# Reading mutations in a minibinder for an MmcQ/YjbR family protein

The target is an MmcQ/YjbR family DNA-binding protein from Lactiplantibacillus.

Target sequence: MTTTRLTTDGLIKKIMAQTGGYLAFPFNHVGEQAAIVFATIKQRHNHKILAMVYQKDDQVMVDLKLTPAHSESIRTLKGVAPGAHFNQRYWTTITINATAISDQKLTAMIAESAKLTSR

Starting binder sequence: MSKKDRKKLLKFLAEIIRFLQEILRKHGKYLSKGQKKFLKSIIKILKKFISKNVTDEEDDDYDEVFFDYDD

Co-folded model of the target and the binder:
């Protein structure tokens, strides 16, 4: 059971440390006022997005890619929803500090996203 | 349809989505609520077509087209 609240920065650092990915902001344009800053973690070798971290309504959010079957099955858990910004067939959005997802499950989901985006 | 023709079709549809998104972003203030709703409905239909027809290996080629600031 996880009881530690994650900040946006803490979650970004966790994902980067686990996956070796790099931070980029392809959806936030210089000179434009954006309501939400979308931090993407990308694979170094193919530049695919493996995760996206952001804050919405004071909640830390993460979008992760899963297999279609896993994405479908997990949506019934508290704090888990179909991907808000990417193809919902694959992507899941998690409200990190209000989810039933354990730290161990989150670590596994990050690994799954990294594996799916390494191709 | 050949695998090559399917990929060409999906890329073409993605370019249409990009164009419609640009119209909404740059010229939305000149559009009525109904016109915006119509353009958004076209985008949704095209995204659904792409989602149904992409393979697992090529889905993330379309991440930028699927990206939506409004969740």

All structures and effects on binding described here are computed, and none has been tested by experiment.

## Round 1: Glu15→Lys

Q: How does the binder mutation Glu15→Lys affect predicted affinity for the target?

A: It has no discernible effect. Position 15 lies in the binder's first helix, where neither glutamate nor lysine keeps in contact with the target, so reversing the charge probably matters little. The starting design remains the template, meaning the best design so far, on which the next mutations are made.

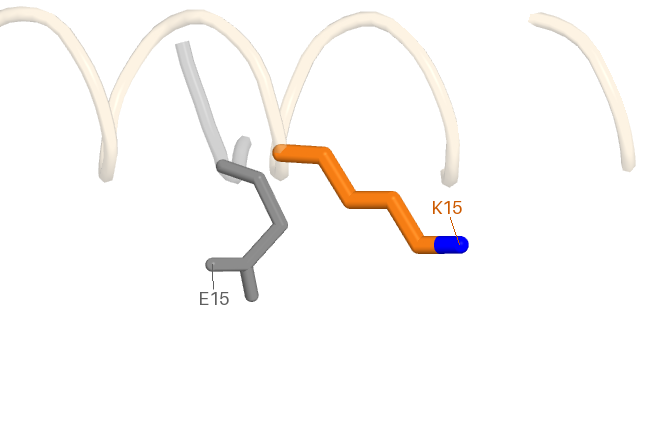
Glu15→Lys, with the old side chain in gray and the new in orange; target residues, blue in the close-ups, are too distant to appear here. Dashes in these pictures mark polar contacts in a single prediction; the text counts only contacts that most of the models share.

## Round 2: Ser51→Asn, Asp56→Val and Glu64→Asp

Q: Tighter or looser binding after Ser51→Asn, Asp56→Val and Glu64→Asp?

A: Tighter, by prediction. In the second helix, Asn51 keeps serine's hydrogen bonds to target Asn87 and Arg89 and adds packing against Asn87. In the following loop, Val56 gives up aspartate's salt bridge to target Arg89, but it still rests on Tyr90, reaches Leu116 and makes backbone hydrogen bonds to Lys65 and Tyr90. In the third helix, the shorter Asp64 largely withdraws from target Phe27.

Binder Lys52 and Val54 also gain backbone hydrogen bonds, to target Arg89 and Tyr90 respectively. This suggests a better seated loop, though no single mutation can take the credit. All three enter the template.

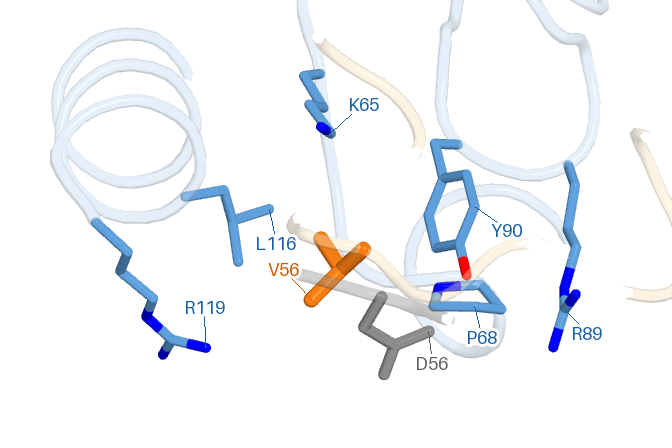
Asp56→Val among target residues Lys65, Arg89, Tyr90, Leu116 and Arg119.

## Round 3: Val56→Ile, Asp60→Glu and Phe67→Met

Q: True or false: combining Val56→Ile, Asp60→Glu and Phe67→Met strengthens binding.

A: False; predicted binding gets weaker. The contacts do not readily explain why, since the old ones survive and both Ile56 and Glu60 add packing against target Lys65. Met67, in the binder's tail, meets the same target patch as phenylalanine: Phe27, Phe38, Met52, His85 and Phe86. A flexible chain may fit this largely aromatic pocket less well than a flat ring, but the round cannot separate the mutations. The template is unchanged.

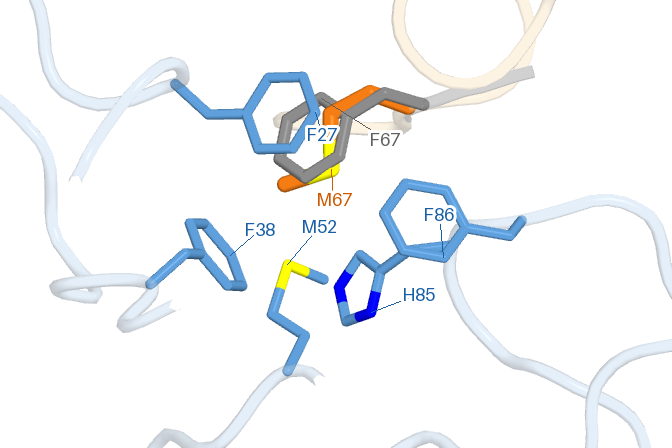
Phe67→Met beside target Phe27, Phe38, Met52, His85 and Phe86.

## Round 4: Asp71→Ile

Q: Does Asp71→Ile help or hurt?

A: Neither, in the prediction. The binder's last residue trades a salt bridge with target Lys56 for packing against target Ala84 and His85. The exchange may be even, or a chain end may be too mobile for either contact to count for much. The template keeps Asp71.

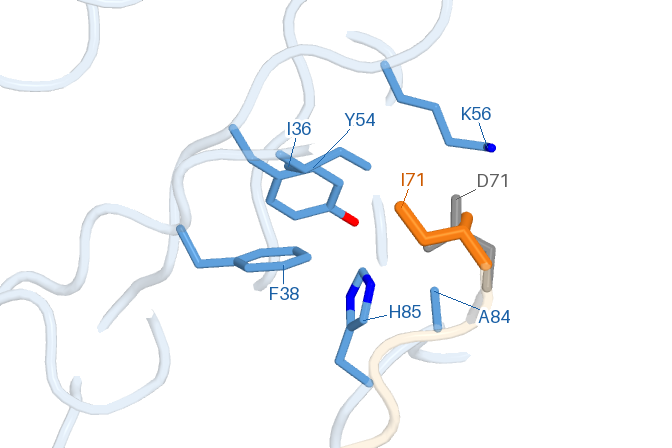
Asp71→Ile with nearby target residues, including Lys56, Ala84 and His85.

## Round 5: Asn51→Ser, Val56→Asp and Phe66→Tyr

Q: What do Asn51→Ser, Val56→Asp and Phe66→Tyr together do to affinity?

A: Computed affinity decreases. Positions 51 and 56 return to their starting residues and lose their packing against target Asn87 and Leu116 respectively. The backbone hydrogen bonds gained by binder Lys52 and Val54 disappear too. A salt bridge from Asp56 to target Arg119 and a hydrogen bond from Tyr66 to target Asn87 apparently fail to compensate. This supports the value of Asn51 and Val56 as a pair, although Tyr66 could carry its own cost. The template stands.

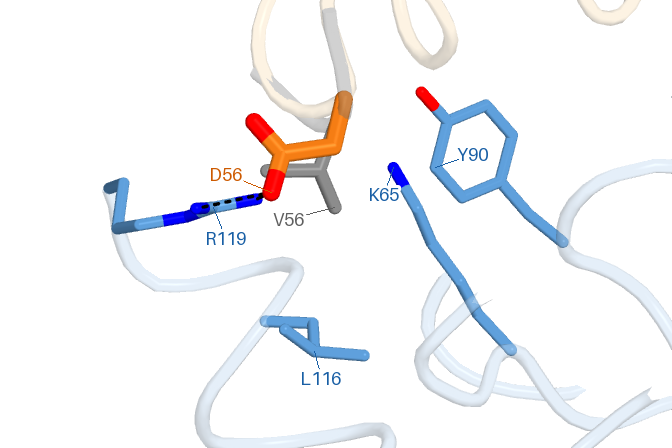
Val56→Asp near target Lys65, Tyr90, Leu116 and Arg119.

## Round 6: Thr55→Trp, Asp68→Val and Asp71→Tyr

Q: Is binding tighter or looser with Thr55→Trp, Asp68→Val and Asp71→Tyr?

A: Far looser, as modelled. In the template, loop residue Thr55 only grazes target Tyr90, Asp68 makes a backbone hydrogen bond to target His85, and Asp71 pairs with target Lys56. The variant cannot be placed reliably on the target, so its contacts are unknown. Since position 71 has already tolerated losing its charge, suspicion leans toward bulky Trp55 or branched Val68, without clearing Tyr71. None is kept.

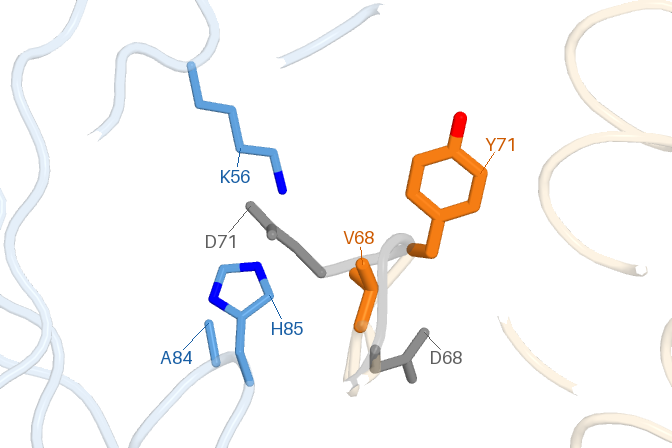
Asp71→Tyr and Asp68→Val with target Lys56, Ala84 and His85.

## Round 7: Val56→Asn, Phe66→Glu and Phe67→Arg

Q: True or false: Val56→Asn, Phe66→Glu and Phe67→Arg give a stronger binder.

A: False; binding is predicted to be much weaker. In the template, Val56 lies against target Tyr90 and Leu116, Phe66 against target Phe86 and Asn87, and Phe67 in the aromatic pocket. No trustworthy bound arrangement emerges for the variant. Polar and charged groups are costly to take out of water, so they plausibly make poor substitutes on these largely nonpolar surfaces. The template retains its hydrophobic residues.

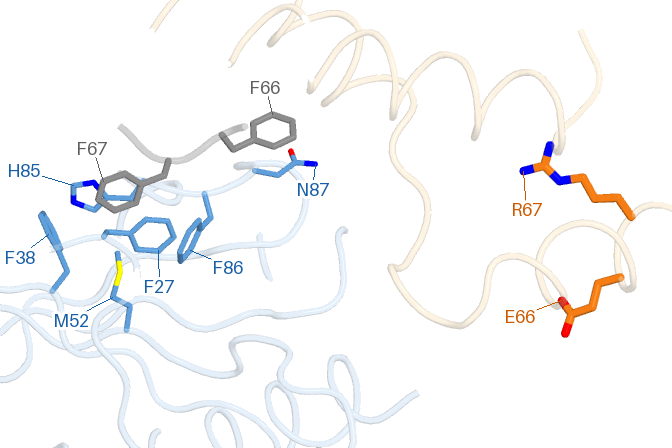
Phe67→Arg and Phe66→Glu, overlaid on the template's pose, with target Phe27, Phe38, Met52, His85, Phe86 and Asn87.

## Round 8: Phe67→Tyr

Q: Does Phe67→Tyr help or hurt?

A: It hurts predicted binding. Tyrosine preserves the backbone hydrogen bond with target His85 and the packing against the target's Phe27, Phe38, His85 and Phe86, but loses touch with Met52. The only chemical addition is a hydroxyl at the tip of the ring, which suggests that the pocket lacks either room or a polar partner for it. Phe67 stays.

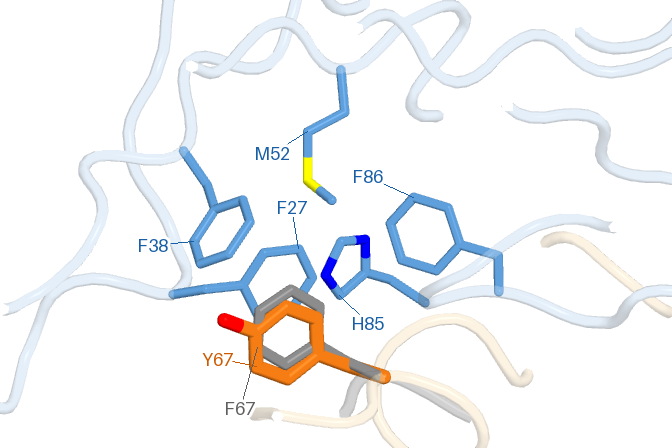
Phe67→Tyr among target Phe27, Phe38, Met52, His85 and Phe86.

## Round 9: Asp60→Tyr

Q: What is the effect of Asp60→Tyr on affinity?

A: Predicted affinity decreases. From the third helix, Asp60 leans against target Lys48 and forms a salt bridge with target Lys65. Tyrosine maintains the Lys48 contact but, being uncharged, cannot make the bridge. A negative charge seems to suit this spot between lysines better than a large ring does, and the template keeps Asp60.

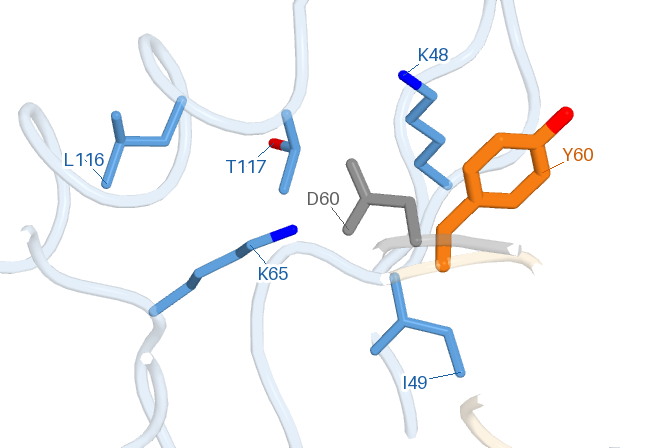
Asp60→Tyr with target Lys48, Ile49, Lys65, Leu116 and Thr117.

## Round 10: Asp63→Asn

Q: Tighter or looser binding after Asp63→Asn?

A: Tighter, according to the prediction. Both side chains sit in the third helix against target Phe86, so no new contact accounts for the gain. Asparagine has nearly the shape of aspartate without its charge, and a reasonable inference is that a neutral amide is easier to shield from water beside an aromatic ring. It may also ease repulsion within this very acidic helix. Asn63 joins the template.

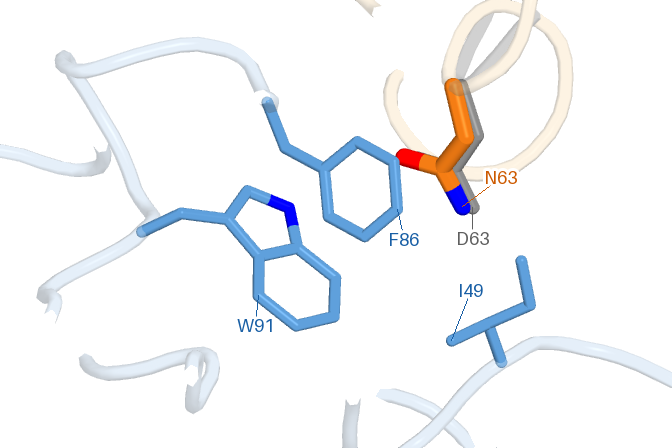
Asp63→Asn beside target Ile49, Phe86 and Trp91.

## Round 11: Thr55→Phe

Q: True or false: Thr55→Phe strengthens binding to the target.

A: False; modelled binding gets far weaker. Threonine only brushes target Tyr90, and phenylalanine finds no lasting contact. The binder shifts on the target, losing hydrogen bonds from Asn51 to target Asn87 and from Lys52 to target Arg89, along with the packing of Glu57 against target Arg119.

A residue with little direct contact may still shape the loop that positions its neighbors. A large ring here could disturb that shape, which would also fit round 6 and its Trp55. Thr55 is retained.

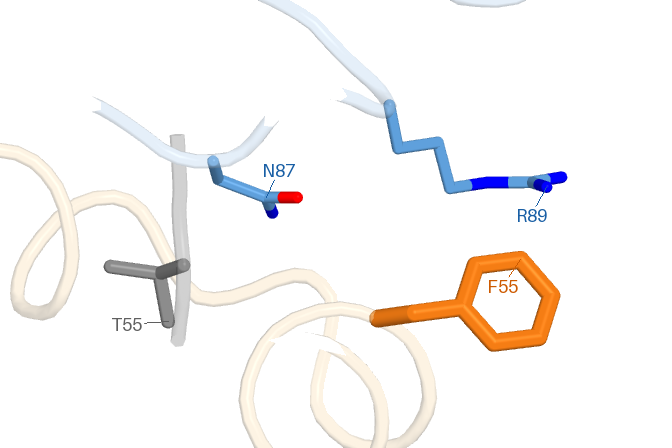
Thr55→Phe near target Asn87 and Arg89, with the old binder superimposed on the new pose.

## Round 12: Lys52→Tyr, Asn53→Glu and Asp60→Tyr

Q: Do Lys52→Tyr, Asn53→Glu and Asp60→Tyr help or hurt?

A: They hurt predicted binding badly. At the end of the template's second helix, Lys52 makes a backbone hydrogen bond to target Arg89, which Asn53 lightly touches. Asp60 now forms salt bridges with target Lys48 and Lys65. The variant's placement is too uncertain to read contacts from. Tyr60 is already unfavorable alone, and the larger loss here suggests an added cost at position 52, 53 or both. The template does not change.

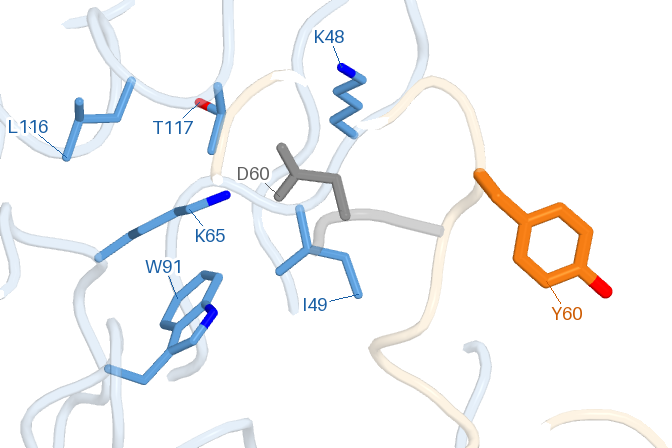
Asp60→Tyr, overlaid on the template's pose, with target residues including Lys48, Ile49, Lys65 and Trp91.

## Round 13: Glu57→Arg

Q: How does affinity respond to Glu57→Arg?

A: No discernible change is predicted. Glu57, at the start of the third helix, lies against target Arg119 and forms a salt bridge with it, whereas arginine only skims target Lys48 and Arg119. The bridge apparently contributes little, perhaps because water competes well for both partners. The template continues with Glu57.

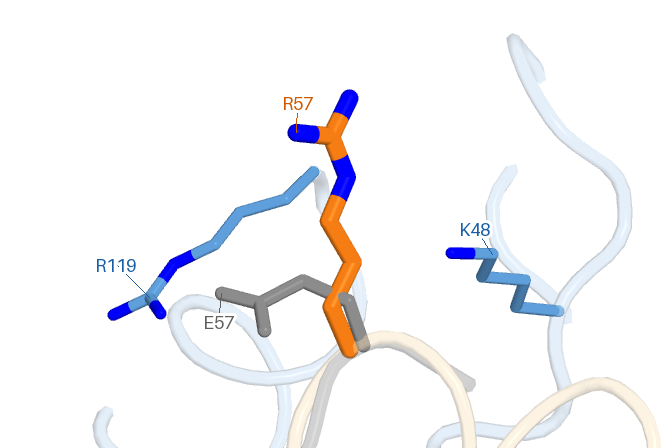
Glu57→Arg with target Lys48 and Arg119.

## Round 14: Phe66→Pro

Q: Does Phe66→Pro make binding tighter or looser?

A: Looser, as computed. Phe66, at the end of the third helix, covers target Phe86 and Asn87, while proline touches target Phe27 instead. The neighboring binder residue, Phe67, also loses its packing against target Phe27 and Phe38. Proline both removes the aromatic ring and constrains the backbone, so it probably disturbs how Phe67 enters the pocket. Phe66 remains in the template.

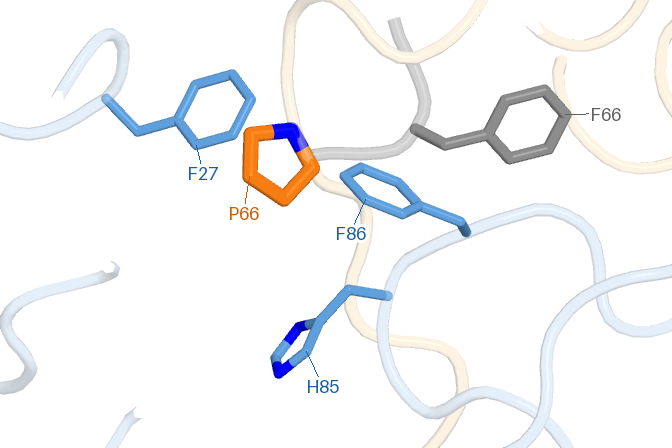
Phe66→Pro near target Phe27, His85 and Phe86, with the old binder superimposed on the new pose.

## Round 15: Val54→Tyr, Asn63→Trp and Tyr69→Leu

Q: True or false: Val54→Tyr, Asn63→Trp and Tyr69→Leu improve binding.

A: False; binding is expected to weaken greatly. In the template, loop residue Val54 makes backbone hydrogen bonds to target Arg89 and Tyr90, and Asn63 meets target Phe86. In the tail, Tyr69 rests on target Phe27 and hydrogen bonds to that residue's backbone and to target His29.

The variant has no dependable bound structure. Leucine cannot make tyrosine's side-chain hydrogen bonds, and the new rings may crowd their sites, but the blame cannot be apportioned. All three mutations are dropped.

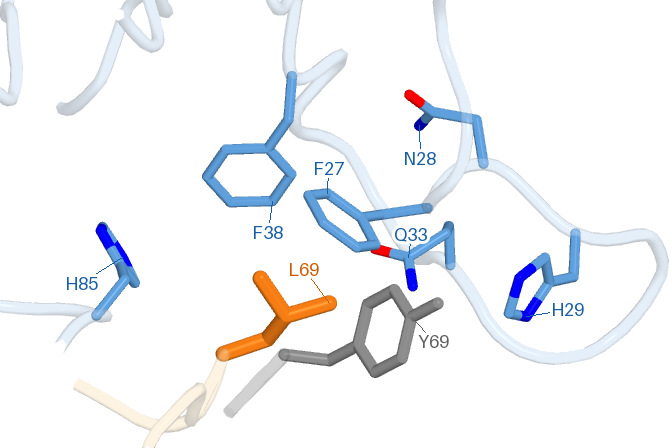
Tyr69→Leu with target residues including Phe27, His29, Phe38 and His85.

## Round 16: Arg25→Asn

Q: Does Arg25→Asn help or hurt?

A: Neither; predicted binding is about the same. At this position in the first helix, neither residue holds a persistent contact with the target. A salt bridge between binder Asp71 and target Lys56 reappears without evident benefit, in keeping with round 4. The template keeps Arg25.

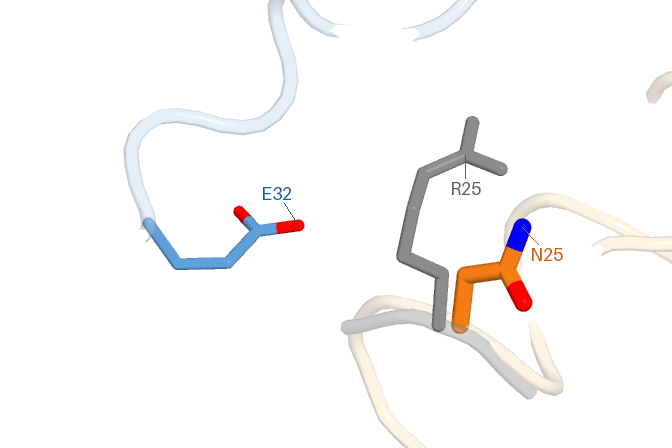
Arg25→Asn with target Glu32.

## Round 17: Asn63→Glu

Q: What happens to affinity with Asn63→Glu?

A: Modelled affinity decreases. Glutamate leaves target Phe86 for target Ile49, packing against it and hydrogen bonding to its backbone. Meanwhile, target Lys48 switches its salt bridge from binder Asp60 to Asp61. Both acidic residues have now fared worse than asparagine at position 63, which suggests that negative charge is unwelcome here, although glutamate's length may also matter. Asn63 stays.

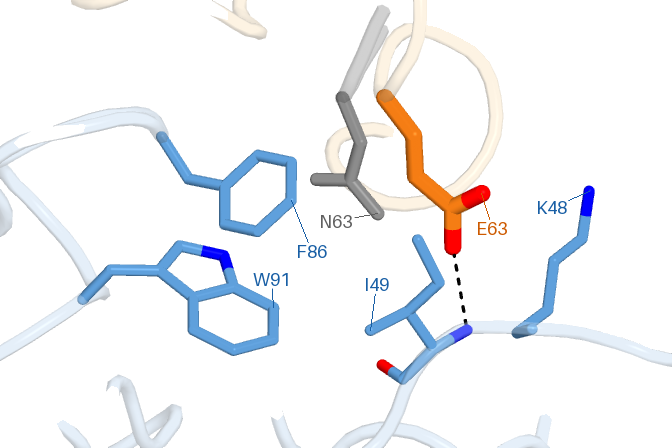
Asn63→Glu among target Lys48, Ile49, Phe86 and Trp91.

## Round 18: Val56→Ile

Q: Tighter or looser binding after Val56→Ile?

A: Neither, really, in the prediction. Isoleucine keeps the backbone hydrogen bonds to target Lys65 and Tyr90 and extends the packing to Lys65 and Leu116, beyond valine's hold on Tyr90 in the current template. Either branched hydrophobic residue seems adequate. That points toward Glu60 or Met67 as the source of the loss in round 3, though the template has changed since. Val56 is kept.

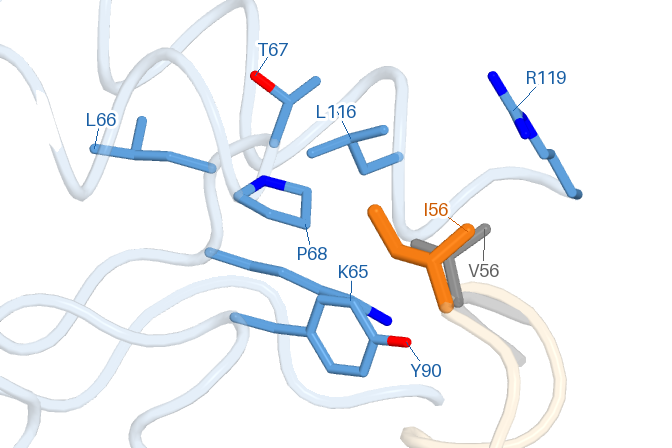
Val56→Ile with target residues including Lys65, Tyr90, Leu116 and Arg119.

## Round 19: Asn51→His, Asn63→Met and Tyr69→Ala

Q: True or false: Asn51→His, Asn63→Met and Tyr69→Ala strengthen binding.

A: False; computed binding gets weaker. His51 stays against target Asn87, now hydrogen bonding through the backbone, but loses the bond to target Arg89. Met63 broadens its packing from target Phe86 to include Ile49 and Trp91. Ala69 gives up tyrosine's contacts with target Phe27 and His29 and scarcely reaches Phe38 and His85. The losses at 51 and 69 may outweigh the extra packing, but methionine's own effect is unknown. None is carried forward.

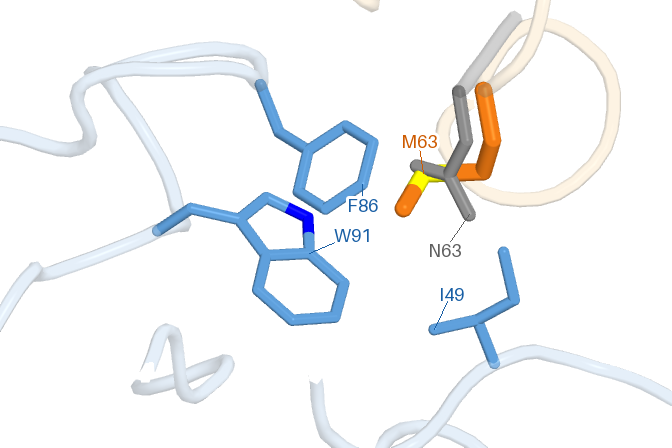
Asn63→Met beside target Ile49, Phe86 and Trp91.

## The final design and what the target favors

The best design carries Ser51→Asn, Asp56→Val and Glu64→Asp from round 2, plus Asp63→Asn from round 10. It is predicted to bind far better than the starting design.

Final binder sequence: MSKKDRKKLLKFLAEIIRFLQEILRKHGKYLSKGQKKFLKSIIKILKKFINKNVTVEEDDDYNDVFFDYDD

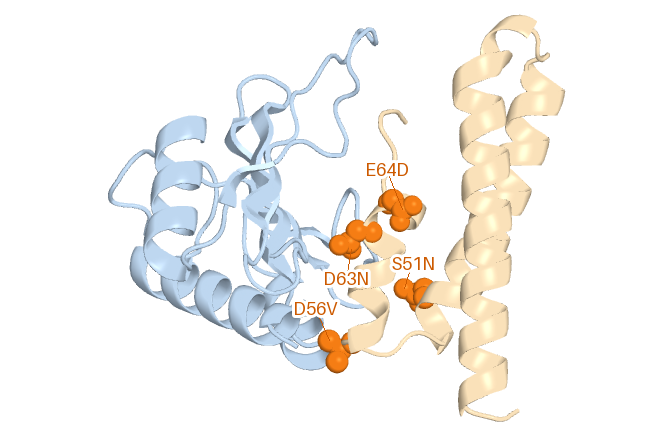
The whole final complex, with the target in pale blue, the binder in pale orange and the side chains that differ from the start as orange spheres.

The predictions favor an interface carried by binder positions 51 to 69, with aromatic residues at its far end. Phe67 fills the pocket formed by target Phe27, Phe38, Met52, His85 and Phe86, where even tyrosine does worse. Phe66 covers target Phe86 and Asn87, and Tyr69 engages target Phe27 and His29, though Tyr69 is only ever changed alongside other residues.

In the third helix, they favor acidic residues facing the target's lysines: Asp60 pairs with target Lys48 and Lys65, and Asp59, which is never varied, also pairs with Lys65. At position 63, beside target Phe86, they prefer neutral asparagine to either acid. Before that helix, they favor a stretch whose backbone can hydrogen bond to target Lys65, Arg89 and Tyr90. The best versions have asparagine at 51, threonine at 55 and valine or isoleucine at 56.

Single mutations at binder positions 15, 25, 57 and 71 make little predicted difference. The changes to avoid, by these predictions, are a large ring at 55, an uncharged ring in place of the acid at 60, negative charge at 63, proline at 66 and a polar tip on the side chain at 67.